A binder for this site on a PqqD family protein from Bacillota faced a mixed chemical problem. Hydrophobic side chains on the target's strands and helices lay among acidic ones, so it had to cover nonpolar surface without stranding charges away from water. Every structure and binding outcome here was a computational prediction, and none came from an assay.

The target sequence: MLYDKEIPKLLNIKWRYEGEGEFIIYQHPITGMLDILNPVASIIFANCDGVNSVEDICSKIQSEYVDVDRDTINEDVCSFINYLIKEEILFLV

The starting design, a minibinder of 63 residues: NNDKAVYFSGSDGKHTMQSEAEYAKATGDKKIIEKVKKMLEKAIEKAKDEEVIEKLKKLLSQL

Here is the predicted structure of the unmutated complex.
């Protein structure tokens, strides 16, 4: 519930932009599989830098998706961050 | 409304193009399916890597 101030940071994994910067491709460090992220997850992923909080990331997504409810954005951001933590490729600072 | 990209997290939380396509297919919701198709078509148009393009085309063909 107080996760707006959490600051996520990706471990050192291989990733790159594709689709003219519209989405990210990363190589899962355990499976070696290439995962193609959707556009919103790409924004989340790129901003898990140990500086931006969950709130900052939600605000960046909100600026691109002006008509989307903030609670929907927050739920999606937290769901993805929790997934990355579970995969052991992200931690909270 | 299910037509927002942020909504397509899928049940596994992966937020990948594959998980969005699987979610859209599982729901049977025409609006969600159409939104995911548009996302895939745009991604295919802009991608440069042949392996990425082929993966995206395969996903699109399943919708």
């Amino acid at each position: 519930m107080l996760y707006d101030k959490e600051i996520p940071k990706l471990l050192n994994i291989k990733w790159r932009y594709e689709g003219e910067g519209e989405f990210i491709i990363y190589q899962h460090p355990i499976t070696g599989m290439l995962d193609i992220l959707n556009p919103v997850a790409s924004i989340i992923f790129a901003n898990c830098d140990g500086v931006n909080s969950v709130e900052d990331i939600c605000s960046k997504i909100q600026s691109e998706y002006v008509d989307v409810d903030r609670d929907t954005i927050n739920e999606d951001v937290c769901s993805f961050i929790n997934y990355l933590i579970k995969e052991e490729i992200l931690f909270l600072v | 409304n299910n037509d927002k990209a942020v909504y397509f997290s899928g049940s596994d939380g992966k937020h990948t193009m594959q998980s969005e396509a699987e979610y859209a297919k599982a729901t049977g919701d025409k609006k969600i399916i159409e939104k995911v198709k548009k996302m895939l078509e745009k991604a295919i148009e802009k991608a440069k890597d042949e392996e990425v393009i082929e993966k995206l085309k395969k996903l699109l063909s399943q919708l």

The first candidate carried K42R in the binder's second helix, where Lys42 had made no lasting contact with the target. It scored above the start and became the running best. Arg42 formed a salt bridge with target Glu22, probably helped by the reach of its broad guanidinium group.

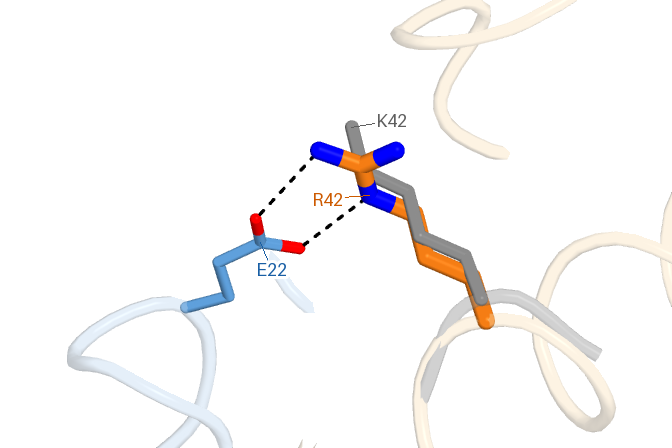
K42R beside target Glu22, with the old side chain in gray, the new one in orange and the target in blue. Dashes in these pictures mark polar contacts in a single prediction; only those that persist from model to model count as bonds in the text.

T16Q changed a loop threonine that had rested against target Asp35. The calculation strongly disfavored it. No reliable bound arrangement emerged, so contacts could not explain the result, though the longer glutamine may have fitted the loop poorly.

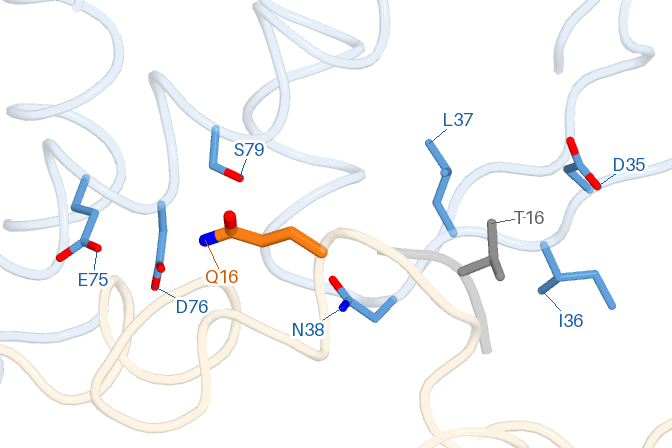
T16Q laid onto the earlier design's pose, near target Asp35, Ile36 and Asn38.

In the same loop, G13P replaced a glycine that had grazed target Ser79 and Tyr83. This candidate scored about level with the running best and was not kept. Pro13 lay against Tyr83 while binder His15 lost contact with Ser79, perhaps an even trade.

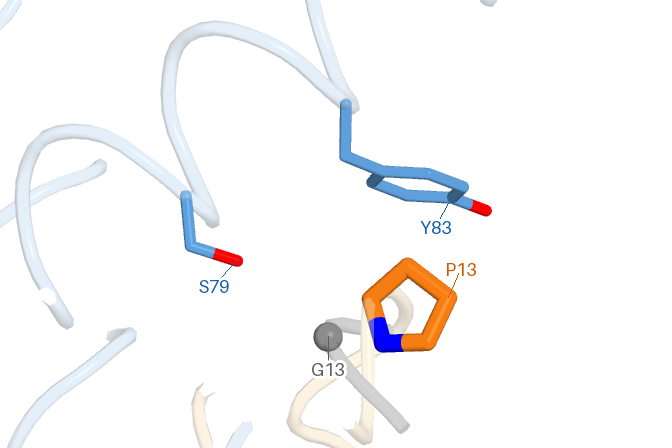
G13P with target Ser79 and Tyr83.

Two loop mutations came together in F8L and D49T. Binder Phe8 had touched target Val40, Ile44 and Asp76, while binder Asp49 had formed a salt bridge with target Arg16 and a backbone hydrogen bond to Glu18. By the model, binding was about as likely as before, and neither mutation was carried forward. Leu8 only brushed the target, whereas Thr49 hydrogen-bonded to Arg16 and Glu18, so losses and gains may have cancelled.

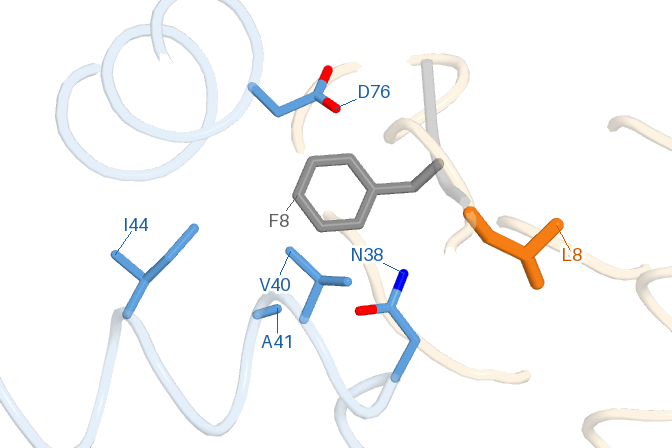
F8L among target Asn38, Val40, Ile44 and Asp76.

K46M was paired with V52L. The binder's Lys46, in the second helix, had formed salt bridges with target Glu20 and Glu22, and its Val52, in the third, had sat against target Phe23 and Ile25. The pair scored far below the running best and gave no dependable complex. Lost charge or crowding by leucine could each have been responsible.

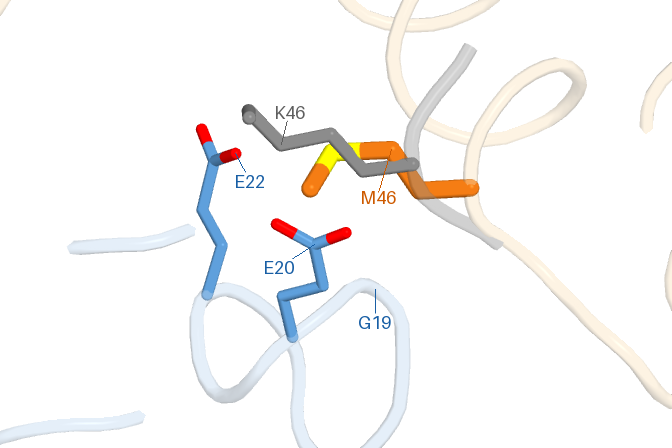
K46M near target Gly19, Glu20 and Glu22.

The next candidate combined G10K, at a loop position with no persistent target contact, and E20N in the first helix, where the binder's glutamate had hydrogen-bonded to target Asn38. The calculation favored it, and both mutations joined K42R in the running best. Asn20 kept the hydrogen bond, Lys10 found no regular partner, and binder His15 gained contacts with target Asn38 and Asp76. A less negative binder plausibly suited this acidic site, although neither mutation was tried alone.

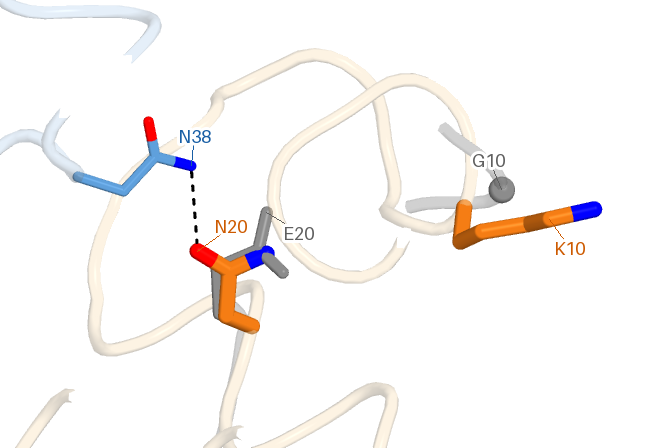
E20N and G10K, shown with target Asn38.

G13R returned to the loop glycine, which lightly touched target Ser79, Phe80 and Tyr83. The model judged this candidate much less likely to bind. Arg13 made no sustained contact, and the binder lost both the Ser9 backbone hydrogen bond to target Asp76 and the Lys14 contact with target Tyr83. Since compact proline had been tolerated, arginine's length or charge may have disturbed the loop.

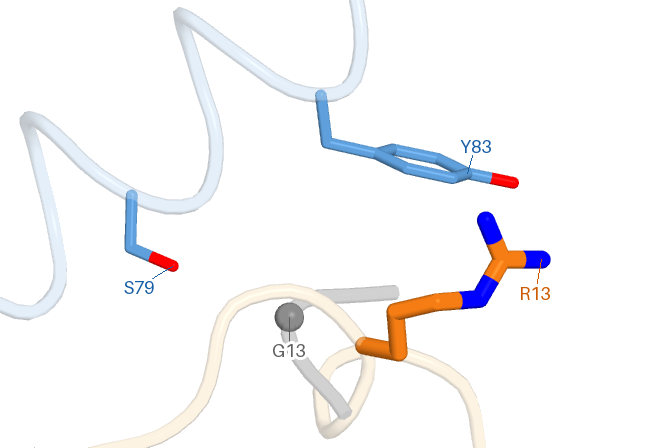
G13R with target Ser79 and Tyr83.

K46I and K55L exchanged two helical lysines for hydrophobic residues. Lys46 had paired with target Glu20 and Glu22, and Lys55 had leaned on target Ile36. The candidate scored far below the running best. Ile46 reached target Phe23 and Leu55 reached target Leu34, but the salt bridges from position 46 were gone. The added nonpolar contact apparently could not replace them, though K55L may have carried its own cost.

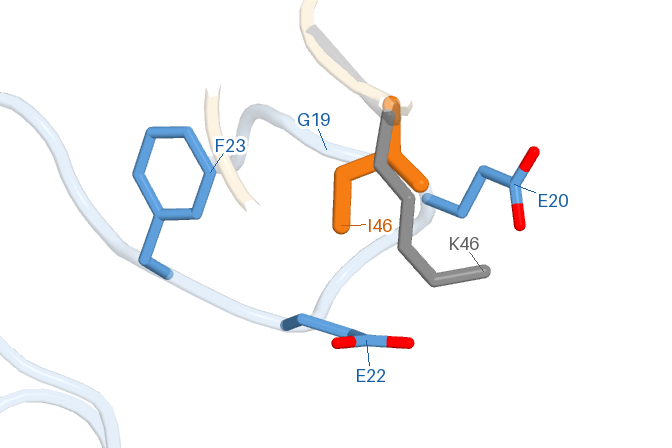
K46I beside target Gly19, Glu20, Glu22 and Phe23.

T16H put an imidazole ring in place of the threonine next to target Asp35. It was heavily disfavored by the calculation. The binder could not be placed with confidence, hinting that this loop position had little tolerance for a larger residue.

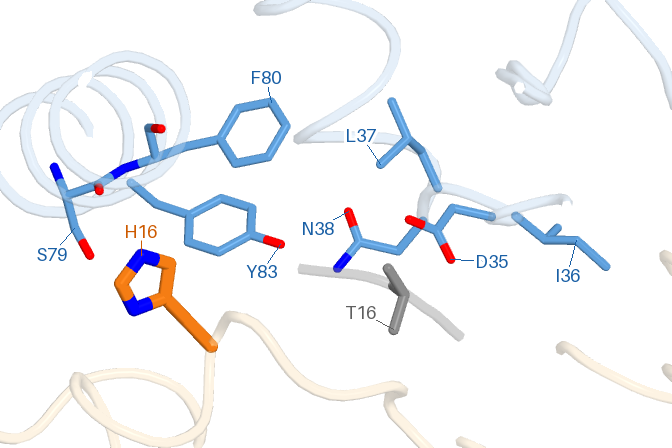
T16H overlaid on the earlier design's pose, near target Asp35, Asn38 and Phe80.

R42N altered the binder's arginine partner of target Glu22, while A47P changed a loop alanine that had skimmed target Glu18, Gly19 and Phe23. Together they made binding far less likely, by the model. Pro47 touched as lightly as alanine had, Asn42 lost the salt bridge, and binder Lys46 lost its own to target Glu20. Binder Asp49 also came close to the like charge of target Glu18. Poorer charge pairing seemed a likely cause, despite a new bridge from binder Lys10 to target Glu75.

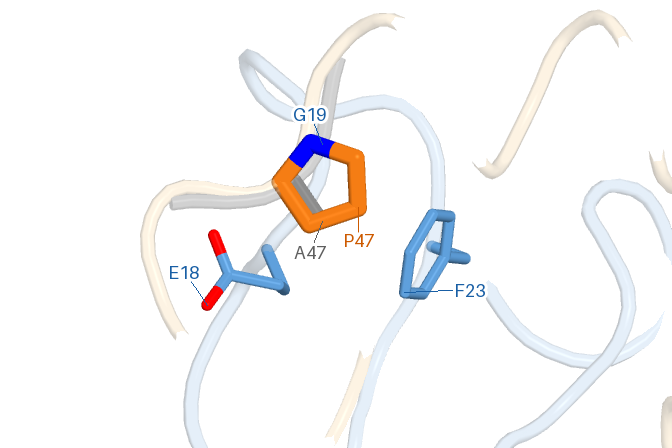
A47P near target Glu18, Gly19 and Phe23.

G13M and T16I changed both the glycine near target Tyr83 and the threonine against target Asp35. This candidate scored far below the running best. With no trustworthy complex to inspect, the effects of the two mutations could not be separated.

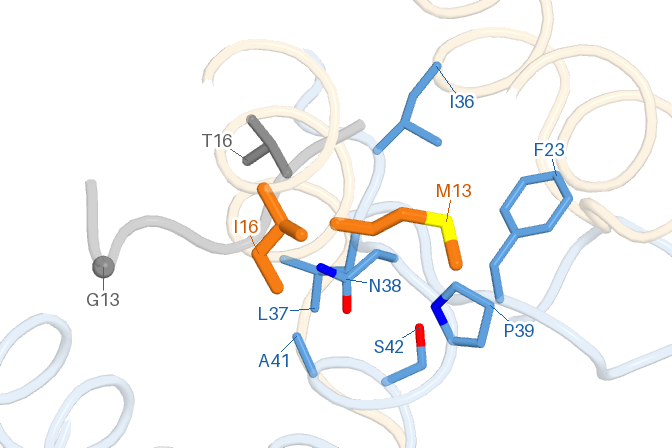
T16I and G13M laid onto the earlier design's pose, with target Ile36, Leu37, Asn38 and Pro39.

In the third helix, L56F enlarged a leucine that had rested on target Ile36. The calculation disfavored it by a wide margin. Phe56 touched target Phe23 as well as Ile36, but binder Val52 lost target Ile25 and binder Lys55 lost Ile36. The ring probably pushed its neighbors off the strands.

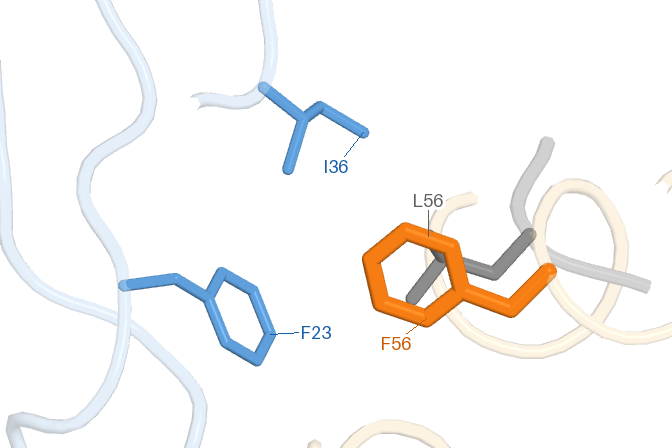
L56F with target Phe23 and Ile36.

T16I was then tried alone, again at the contact with target Asp35. It scored far below the running best. Ile16 still touched Asp35, but binder Lys14 left target Tyr83 and binder His15 lost a backbone hydrogen bond to target Asn38. Isoleucine shares threonine's branching, so the small size or the hydroxyl of threonine may have supported the loop's shape.

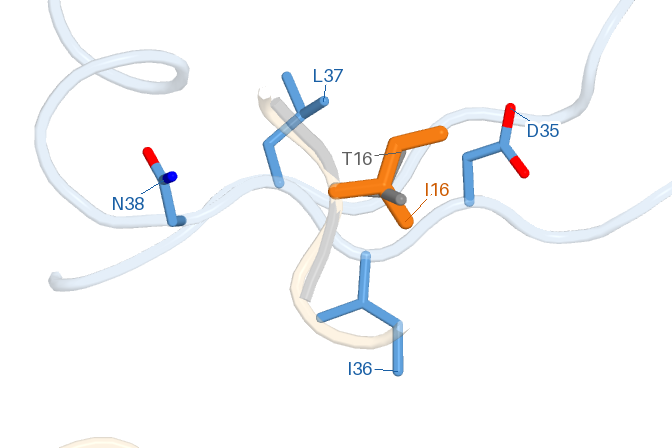
T16I beside target Asp35, Ile36, Leu37 and Asn38.

T16L and K46H replaced that same threonine and the lysine bridging target Glu20 and Glu22. By the model, the pair was much less likely to bind. No clear binding mode appeared. Leucine may have unsettled the loop, and histidine, shorter and mostly neutral, was probably a poor substitute for lysine.

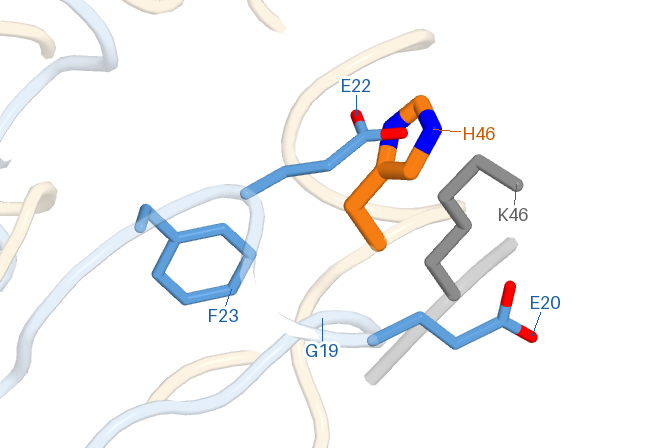
K46H overlaid on the earlier design's pose, near target Glu20, Glu22 and Phe23.

Another candidate joined T16V, beside target Asp35, to M39L, where a methionine in the second helix had touched target Pro39. The calculation strongly disfavored it and found no convincing placement. Valine nearly matches threonine in shape, which pointed to the missing hydroxyl, but M39L left that inference uncertain.

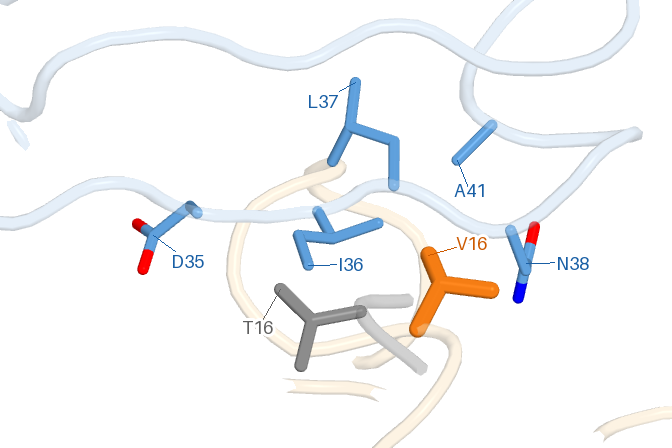
T16V laid onto the earlier design's pose, with target Asp35, Ile36 and Asn38.

K14G and H15F changed adjacent loop residues. Lys14 had lain against target Tyr83, while His15 had touched target Ala41 and Phe80 and hydrogen-bonded to Asp76 and, through its backbone, Asn38. This candidate scored above the running best and replaced it. Gly14 added a backbone hydrogen bond to Asn38. Phe15 gave up Asp76 but kept the backbone pairing with Asn38 and settled against target Ala41, Ser79 and Phe80. Binder Thr16 lost its contact with target Asp35. Glycine's flexibility and phenylalanine's nonpolar ring could both have helped, but neither was isolated.

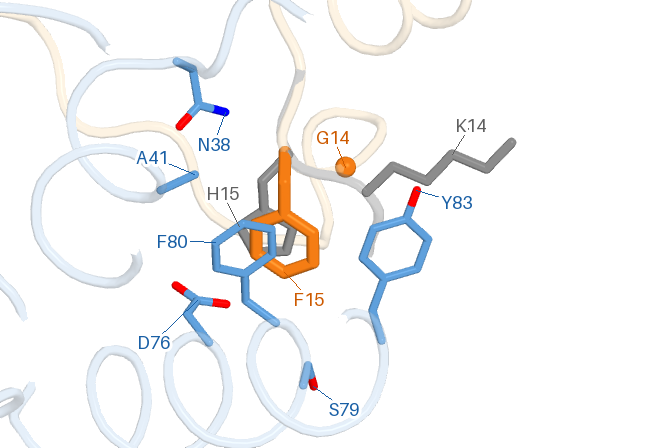
H15F and K14G among target Asn38, Ala41, Asp76, Phe80 and Tyr83.

Y7I was combined with M17G. The binder's loop residue Tyr7 had nestled among target Val40, Tyr65, Val68 and Ile73 and hydrogen-bonded to Asp76. Its Met17, in the first helix, had covered target Phe23, Ile36, Leu37 and Asn38, pairing backbones with Ile36. The candidate scored far below the running best, with no credible bound structure. Removing so much packing was the likely cause, and glycine may also have weakened the helix.

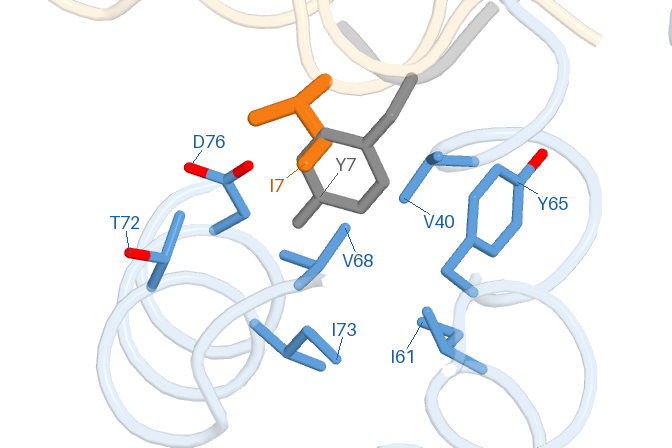
Y7I among target Val40, Tyr65, Val68, Ile73 and Asp76.

The best design overall carried G10K, K14G, H15F, E20N and K42R. It scored far above the start, and its interface was predicted with confidence.

Its sequence: NNDKAVYFSKSDGGFTMQSNAEYAKATGDKKIIEKVKKMLERAIEKAKDEEVIEKLKKLLSQL

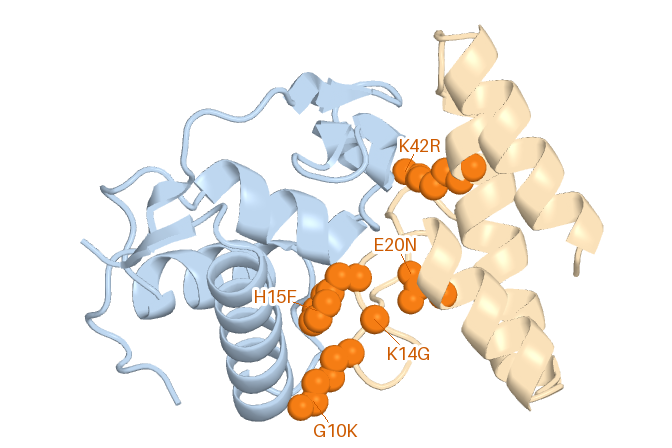
The whole final complex, with the target in pale blue, the binder in pale orange and side chains that differ from the start as orange spheres.

Taken together, the predictions favored a binder with fitted hydrophobic packing and positive charges around it. Aromatic residues at binder positions 7 and 15 covered the target's helices, while binder Met17, Val52 and Leu56 covered its strands at Phe23, Ile25 and Ile36. The binder's Asn20 and its backbone at positions 14 and 15 hydrogen-bonded to target Asn38. Long basic side chains at binder positions 42, 46 and 10 met target Glu22, Glu20 and Glu75, and binder Asp49 met target Arg16.

The calculation also favored keeping threonine at binder position 16, probably more for loop shape than for direct contact. The clearest things to avoid were larger residues there, arginine at position 13 and phenylalanine at position 56. Giving up the binder's charge at 42 or 46, or trimming Tyr7 and Met17, was disfavored too, although that evidence came from paired mutations.